# Tuning a minibinder against a Comamonadaceae peptidase-domain protein

Target sequence: MVMIPTTVPVNRYTFALRVQGDSMEPRFTEGMLLIVEPELDPQPGDYVIVKNGSEETTFKQLIKDGADWYLKPLNPRYPIRALGKDTIVGVVRGVTEQFR

Starting binder sequence: QEAVEVENPKELISRLSDEEKQNLKDRAENLLKLKFKDGVEPGVLVSLKVNGKPTPMLVEMSEEELKEAREELKQ

Modelled complex:
């Protein structure tokens, strides 16, 4: 296992995840390392990690339209979905590979 | 800005202060509650002394490595 020095400001439960797939292109590409904050309250427009009913974690933009919440992939090839019963794991605050 | 390589969670833990061992225990327990899908390796934050200087480090850990760290730190 490899440890890489970081300058990321961290809270107690901050963790990182690699972008997988192309659903958040062009802004986020596969292999980028996301900094995830589970303790932040999600707000409209935030980028979030969510867990669906199939135990899959996905990376999407959180959108509010009236009283309803949606998950928007930035890549227009992928459909927008209702948040439904998905659980927001945390808010994405940044990307470590771009050095601060 | 030197990468550091260790063989397994037990070796990682052997390099941590008592405070950082507790931090790693809490973080591993929290990440295991999230139940990532197979093959996902969340990045864990640790503070490691490199040349005597506390250095914040990021290490990606598998579910199995998180479980191993939790077991090692129960003692």
């Amino acid at each position: 296992m490899v440890m890489i020095p970081t300058t990321v400001p961290v809270n107690r439960y901050t963790f990182a995840l690699r972008v997988q797939g192309d659903s958040m292109e062009p802004r986020f590409t596969e292999g980028m390392l996301l900094i995830v904050e589970p303790e932040l309250d999600p707000q409209p427009g935030d980028y979030v990690i969510v867990k669906n009913g199939s135990e899959e974690t996905t990376f999407k933009q959180l959108i509010k339209d009236g009283a309803d919440w949606y998950l928007k992939p930035l890549n227009p090839r992928y459909p927008i979905r209702a948040l439904g019963k998905d659980t927001i794991v945390g808010v994405v605050r940044g990307v470590t590979e771009q050095f601060r | 800005q030197e990468a550091v390589e260790v063989e397994n969670p037990k070796e990682l833990i052997s390099r941590l202060s008592d405070e950082e061992k507790q931090n790693l225990k809490d973080r591993a327990e929290n990440l295991l509650k999230l139940k990532f899908k197979d093959g996902v390796e969340p990045g864990v934050l640790v503070s490691l002394k490199v040349n005597g200087k506390p250095t914040p480090m990021l290490v990606e850990m598998s579910e199995e490595e998180l479980k191993e760290a939790r077991e090692e730190l129960k003692q």

The target was a peptidase S24/S26A/S26B/S26C domain-containing protein from Comamonadaceae, and the binder was a 75-residue miniprotein. Every structure and every effect on binding described here was computed, not measured.

Much of the site lay along the target's N-terminal segment, where binder strands 1 and 3 made backbone hydrogen bonds to target Met1, Met3, Ile4 and Thr6. Binder strand 2 bonded to the backbone of target Ala16, while helix 2 and the following loop covered a largely hydrophobic patch formed by target Tyr13, Phe15, Leu17 and Val89. Salt bridges joined binder Asp26 to target Arg12, and binder Glu60 to target Arg18.

Each step mutated the incumbent, meaning the best design up to that point.

## 1. Gln1Asp/Val4Asn/Pro56Tyr

The Gln1Asp/Val4Asn/Pro56Tyr variant's predicted engagement with the target remained steady, and the starting design stayed the incumbent. Binder Asn4 kept the valine's backbone bond and packing with target Met3, while Asp1 lost a glancing contact with target Pro5. On strand 3, Tyr56 preserved the backbone bond to target Thr6 and reached target Val10, without a net gain for the combination.

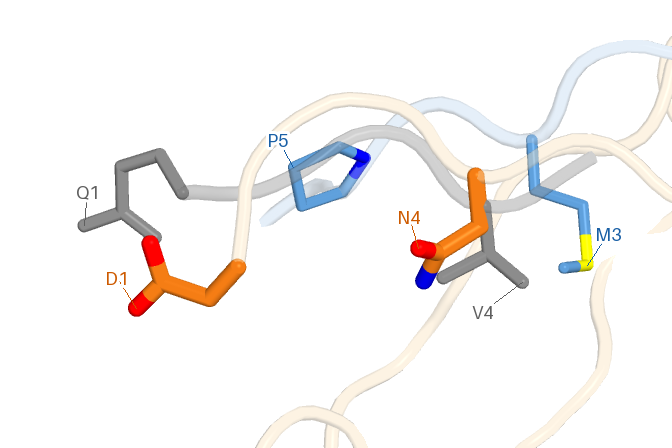
Val4Asn and Gln1Asp beside target Met3 and Pro5, with old side chains in gray, new ones in orange and target residues in blue. The close-ups each come from a single predicted structure, whose polar contacts are dashed; only those that persist from model to model count as bonds in the text.

## 2. Ala3Leu/Glu41Trp/Pro56Lys

For predicted binding, Ala3Leu/Glu41Trp/Pro56Lys was strongly detrimental and was discarded. Binder Leu3 settled against target Val2 and Ile4, Trp41 found no lasting partner from its loop, and Lys56 retained the backbone bond to target Thr6. These contacts did not explain the loss. A charge near the target's hydrophobic Val10 may have been costly, but the lysine was never tested alone.

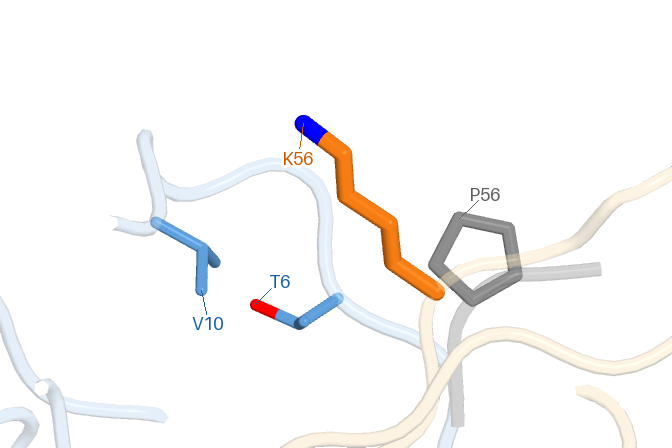
Pro56Lys with target Thr6 and Val10.

## 3. Asn30Phe

Asn30Phe was a predicted improvement on the incumbent and was carried forward. From binder helix 2, the asparagine had rested only on target Tyr13, whereas the phenylalanine spanned target Tyr13, Phe15 and Pro38. As the sole mutation, it earned the credit. An aromatic ring probably covered this cluster of rings better than a small amide, which is costly to bury without hydrogen-bond partners.

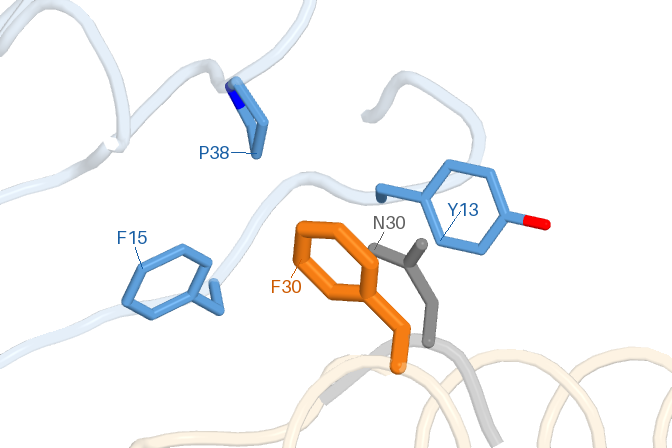
Asn30Phe with target Tyr13, Phe15 and Pro38.

## 4. Val6Trp/Phe30Ile/Leu58Ile

With Val6Trp/Phe30Ile/Leu58Ile, modelled engagement faded, so the incumbent stood. Binder Ile30 held target Tyr13 but no longer reached Phe15 or Pro38, plausibly undoing the previous gain. Binder Trp6 added target Val2, although binder Pro9 and Val59 came away from target Met1. Binder Ile58 kept the leucine's contacts and added target Thr6. Any of the three could have contributed to the decline.

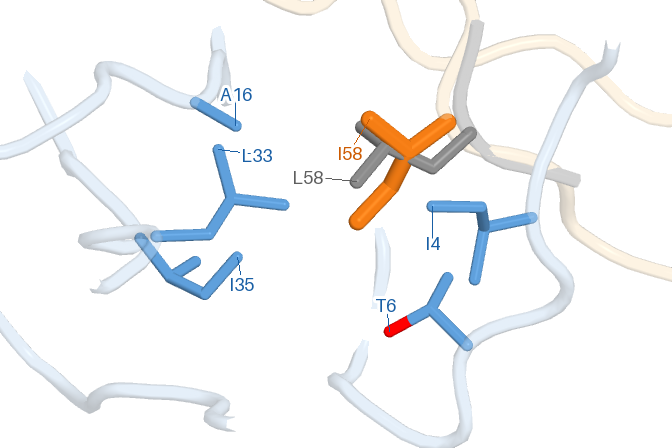
Leu58Ile among target Ile4, Thr6, Ala16, Leu33 and Ile35.

## 5. Val6Trp/Lys37Tyr/Met61Val

Val6Trp/Lys37Tyr/Met61Val was severely detrimental to computed binding and was dropped. The variant could not be placed reliably on the target, so its contacts were unknown. In the incumbent, binder Val6 and Met61 both lay against target Met1, while binder Lys37 only grazed target Gln20. Enlarging one neighbour of that methionine while shortening another may have spoiled the fit.

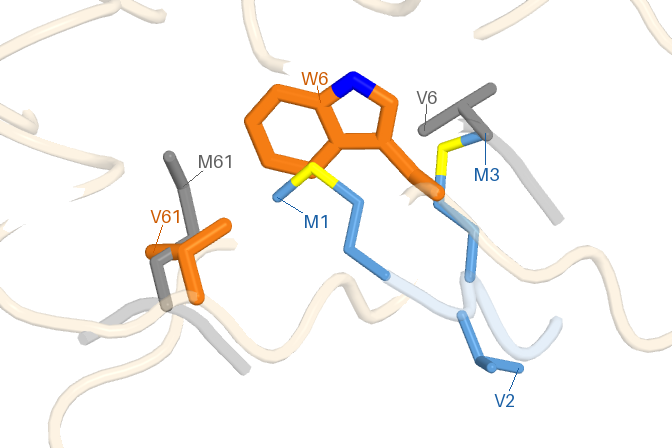
Val6Trp and Met61Val laid onto the earlier design's pose, beside target Met1, Val2 and Met3.

## 6. Val4Leu/Pro9Ile/Arg27Trp

Val4Leu/Pro9Ile/Arg27Trp gave a large predicted regression from the incumbent, which was retained. Binder Leu4 and Ile9 still met target Met3 and Met1, respectively, though binder Met61 lost its contact with the latter. On helix 2, Arg27 had donated a hydrogen bond to the backbone of target Arg12. The tryptophan instead bonded to the backbone of target Thr14 and leaned on target Val10 and Tyr13. The exchange looked reasonable, and the contacts alone did not account for so large a fall.

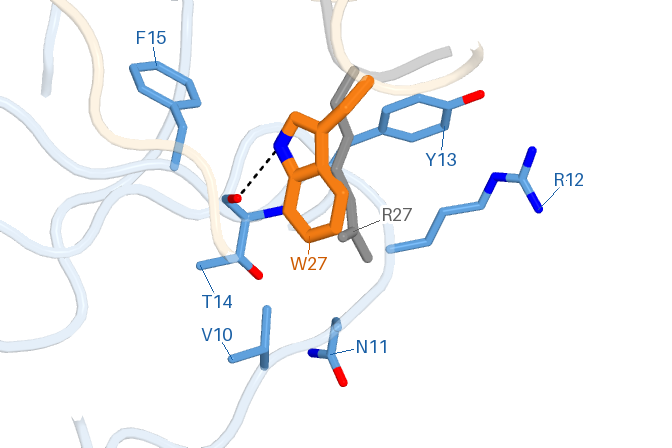
Arg27Trp beside the target stretch from Val10 to Phe15.

## 7. Glu5Lys

The Glu5Lys variant's expected engagement held steady, and the mutation was not kept. On binder strand 1, the glutamate had lain against target Val2, whereas the lysine only brushed target Met1 and Val2. Neither the charge nor that packing seemed to matter much.

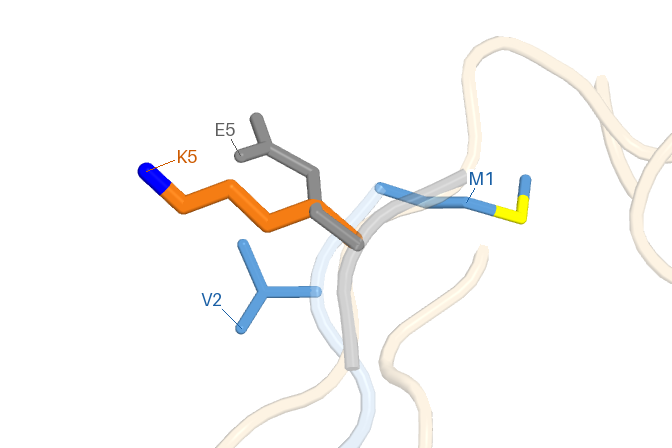
Glu5Lys with target Met1 and Val2.

## 8. Phe36Trp/Leu58Val/Glu60Asp

For modelled binding, Phe36Trp/Leu58Val/Glu60Asp was highly detrimental and was rejected. In the loop after helix 2, Trp36 kept target Leu17 and Thr57 but lost Phe15, and binder Phe30 came off target Tyr13 and Pro38. Binder Val58 traded target Ala16 for Thr6 and Ile35, while binder Asp60 preserved the salt bridge to target Arg18. Disturbed packing over the aromatic patch was a plausible cause, though the two shortened side chains on strand 3 could not be excluded.

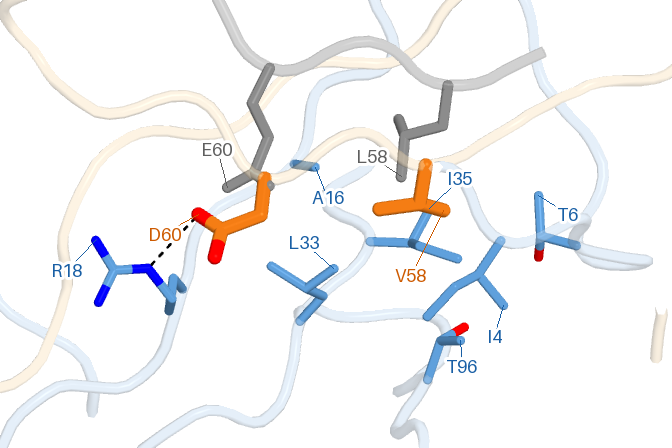
Leu58Val and Glu60Asp with target Ile4, Thr6, Ala16, Arg18, Leu33, Ile35 and Thr96.

## 9. Pro42Val

Pro42Val brought essentially no predicted change from the incumbent and was left behind. The binder's loop proline had skimmed target Phe15, Ala16 and Leu17. Valine made firmer contact with target Leu17, but binder Leu58 lost target Ala16, so small effects may have cancelled.

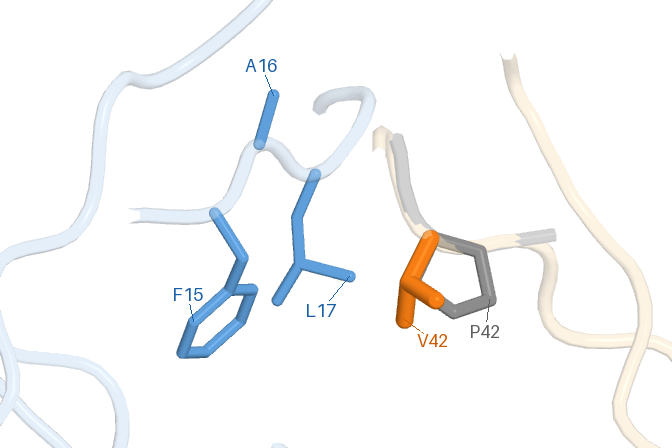
Pro42Val with target Phe15, Ala16 and Leu17.

## 10. Asp26Leu

With Asp26Leu, computed engagement stayed about level, and the aspartate was retained. The mutation removed the salt bridge from binder helix 2 to target Arg12, leaving a leucine just within reach of target Tyr13. Binder Lys35 meanwhile gained a backbone hydrogen bond to target Lys51. Either that compensated or the bridge was worth little, as is common where water competes for the charges.

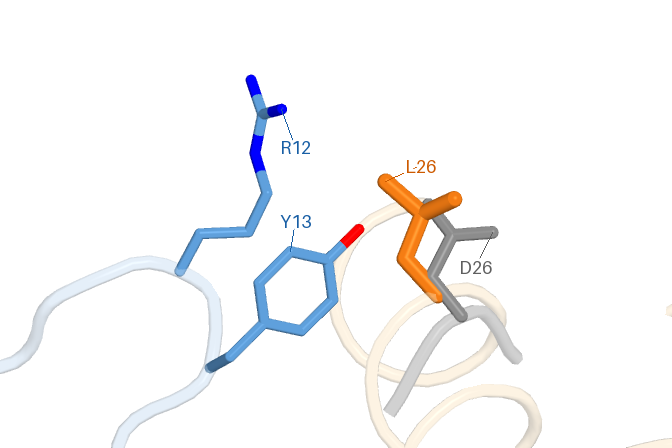
Asp26Leu with target Arg12 and Tyr13.

## 11. Glu2Lys

For predicted binding, Glu2Lys was neutral, leaving the incumbent in place. Both side chains made only marginal contact with target Pro5, so the target probably sensed little of this charge reversal in the binder's N-terminal loop. A new contact between binder Leu58 and target Thr6 brought no evident benefit.

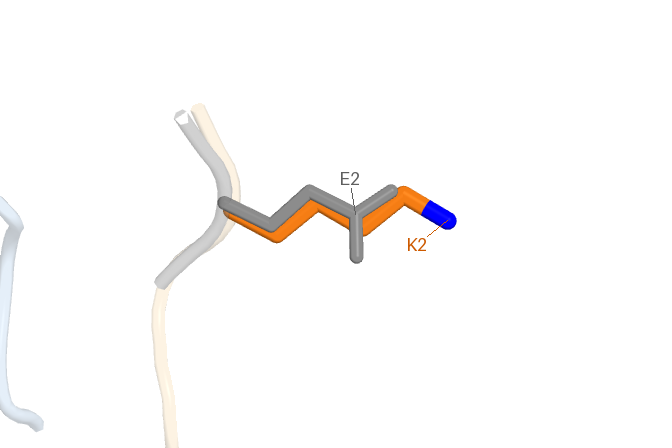
Glu2Lys, with no target residue near enough to be drawn.

## 12. Gln1Asn/Pro56Leu/Met57Tyr

Gln1Asn/Pro56Leu/Met57Tyr improved on the incumbent in the prediction, and all three mutations were carried forward. Binder Leu56 kept the backbone bond to target Thr6 and added packing against target Thr6, Val8 and Val10, while binder Leu45 also reached target Val8. Binder Tyr57 covered target Met3, Ile4 and Pro5 as the methionine had, and binder Asn1 remained on target Pro5.

Fuller hydrophobic cover of the target's valine-bearing loop was an attractive explanation. However, Leu56 was never isolated, and Tyr56 had reached target Val10 in step 1 without a net gain, so shape or the accompanying mutations may also have mattered.

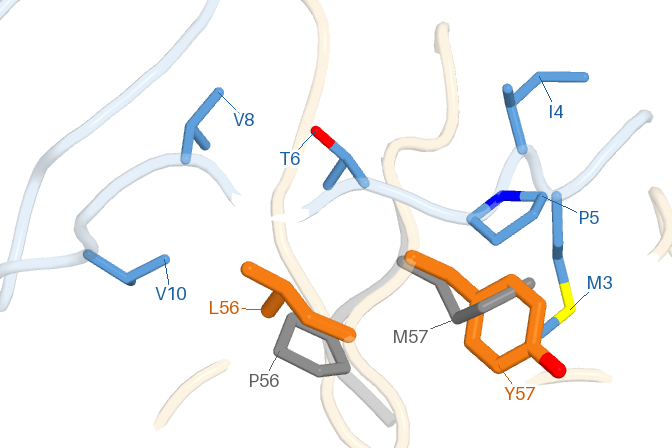
Met57Tyr and Pro56Leu along target Met3, Ile4, Pro5, Thr6, Val8 and Val10.

## 13. Arg15Tyr/Lys37Pro/Leu48Ala

The Arg15Tyr/Lys37Pro/Leu48Ala variant's modelled engagement remained steady, and it was not adopted. Binder Pro37 gave up the salt bridge that the incumbent's lysine made with target Glu56. On strand 2, Ala48 largely withdrew from target Met3, while binder Tyr15 reached that methionine from helix 1, where the arginine had made no stable contact. One nonpolar contact may have replaced the other.

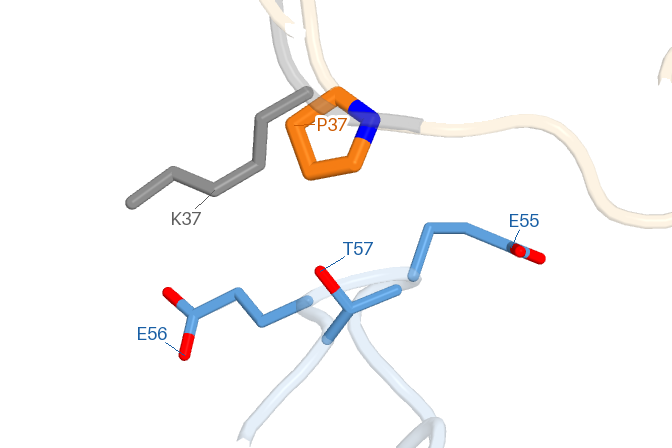
Lys37Pro with target Glu55, Glu56 and Thr57.

## 14. Lys35Gly/Pro42Ile/Leu45Phe

Lys35Gly/Pro42Ile/Leu45Phe was neutral for expected binding, so the incumbent stayed. Binder Gly35, like the lysine, hardly engaged target Lys51 and Glu55. Binder Ile42 closed on target Phe15, and binder Phe45 added target Thr6 and Phe15 to the leucine's partners. However, binder Phe30, Leu56 and Leu58 lost target Phe15, Val8 and Ala16, respectively. The added bulk seemed mainly to redistribute the packing.

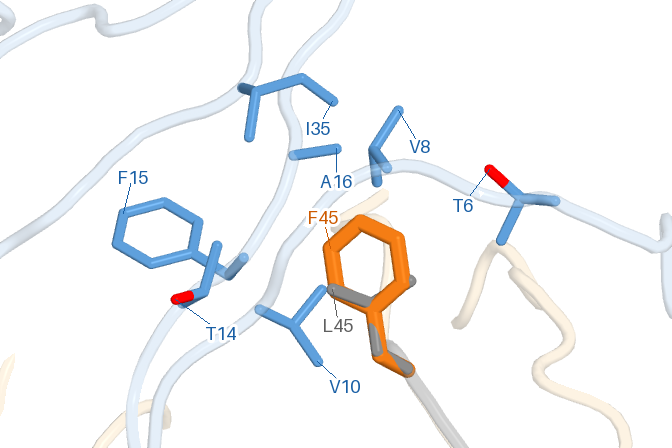
Leu45Phe among target Thr6, Val8, Val10, Thr14, Phe15, Ala16 and Ile35.

## 15. Tyr57Pro

Tyr57Pro was a steep predicted regression from the incumbent and was discarded. No trustworthy bound arrangement emerged. The tyrosine had covered target Met3, Ile4 and Pro5, and its neighbours on strand 3 both made backbone bonds to the target. Proline lacks an amide hydrogen and restricts the backbone, so it probably distorted the strand as well as removing a broad side chain.

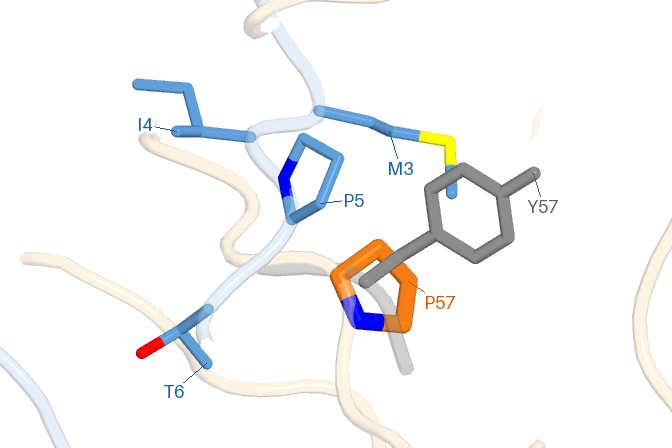
Tyr57Pro with target Met3, Ile4, Pro5 and Thr6.

## 16. Leu45Phe

With Leu45Phe alone, predicted engagement was about unchanged, and the leucine stayed. From binder strand 2, the ring kept target Val8, Val10 and Thr14 and again added Thr6 and Phe15. Binder Leu56 again lost target Val8, suggesting that positions 45 and 56 competed for the same surface. The other losses of step 14 did not recur, so they probably involved its additional mutations.

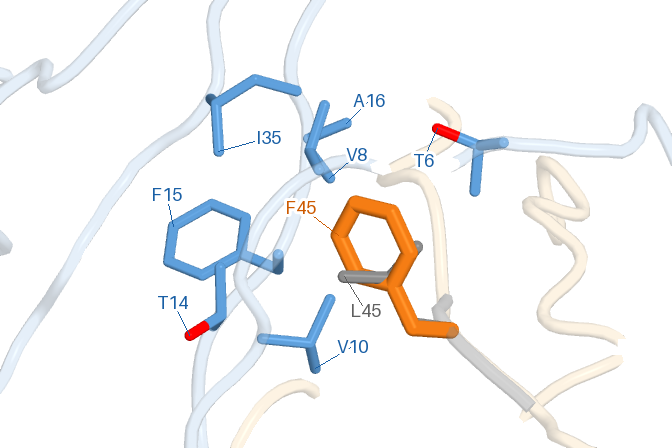
Leu45Phe alone, with target Thr6, Val8, Val10, Thr14, Phe15, Ala16 and Ile35.

## The resulting design

The best design came from step 12 and carried Gln1Asn/Asn30Phe/Pro56Leu/Met57Tyr. Its predicted binding was far better than that of the starting design, and its interface was modelled with confidence.

Final binder sequence: NEAVEVENPKELISRLSDEEKQNLKDRAEFLLKLKFKDGVEPGVLVSLKVNGKPTLYLVEMSEEELKEAREELKQ

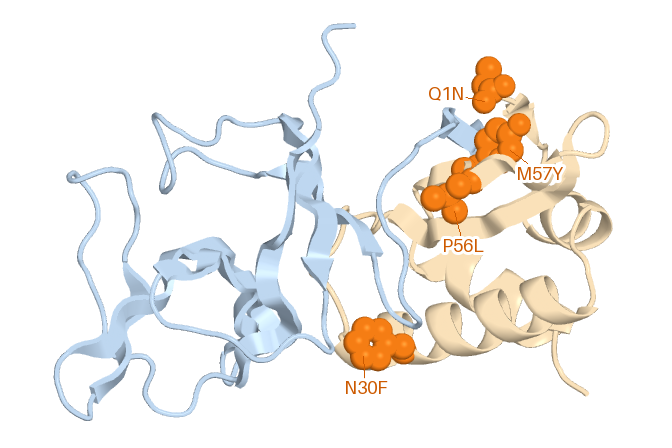
The whole final complex, with the target in pale blue, the binder in pale orange and side chains that differ from the start as orange spheres.

## What this target wants from a binder

The predictions favored intact strand pairing with the target's N-terminal segment, through binder positions 4, 6, 56 and 58. Nonpolar side chains at binder 6, 9, 12, 59 and 61 enclosed target Met1 and Met3. The preferred strand 3 combined Leu56, which joined binder Leu45 against target Val8 and Val10, with Tyr57 across target Met3 to Pro5 and Leu58 against target Ala16 and Leu33.

The clearest single preference was for phenylalanine at binder 30, spanning target Tyr13, Phe15 and Pro38. Binder Leu31, Leu34 and Phe36 completed the hydrophobic cover of that patch.

Peripheral charge counted for less. Reversals at binder 2 and 5 were tolerated, as were variants lacking the salt bridge from 26 or 37. The bridge from binder Glu60 to target Arg18 remained in the best design, but its removal was never tested.

The predictions argued against proline at binder 57 and gave no reward for extra bulk at 45. Tryptophan at binder 6, 27 or 36, lysine at 56 and β-branched residues at 58 deserved caution, although each appeared only in combinations that lost ground. Overall, the models favored side chains that extended hydrophobic cover while leaving neighbouring packing and the backbone pairing in place.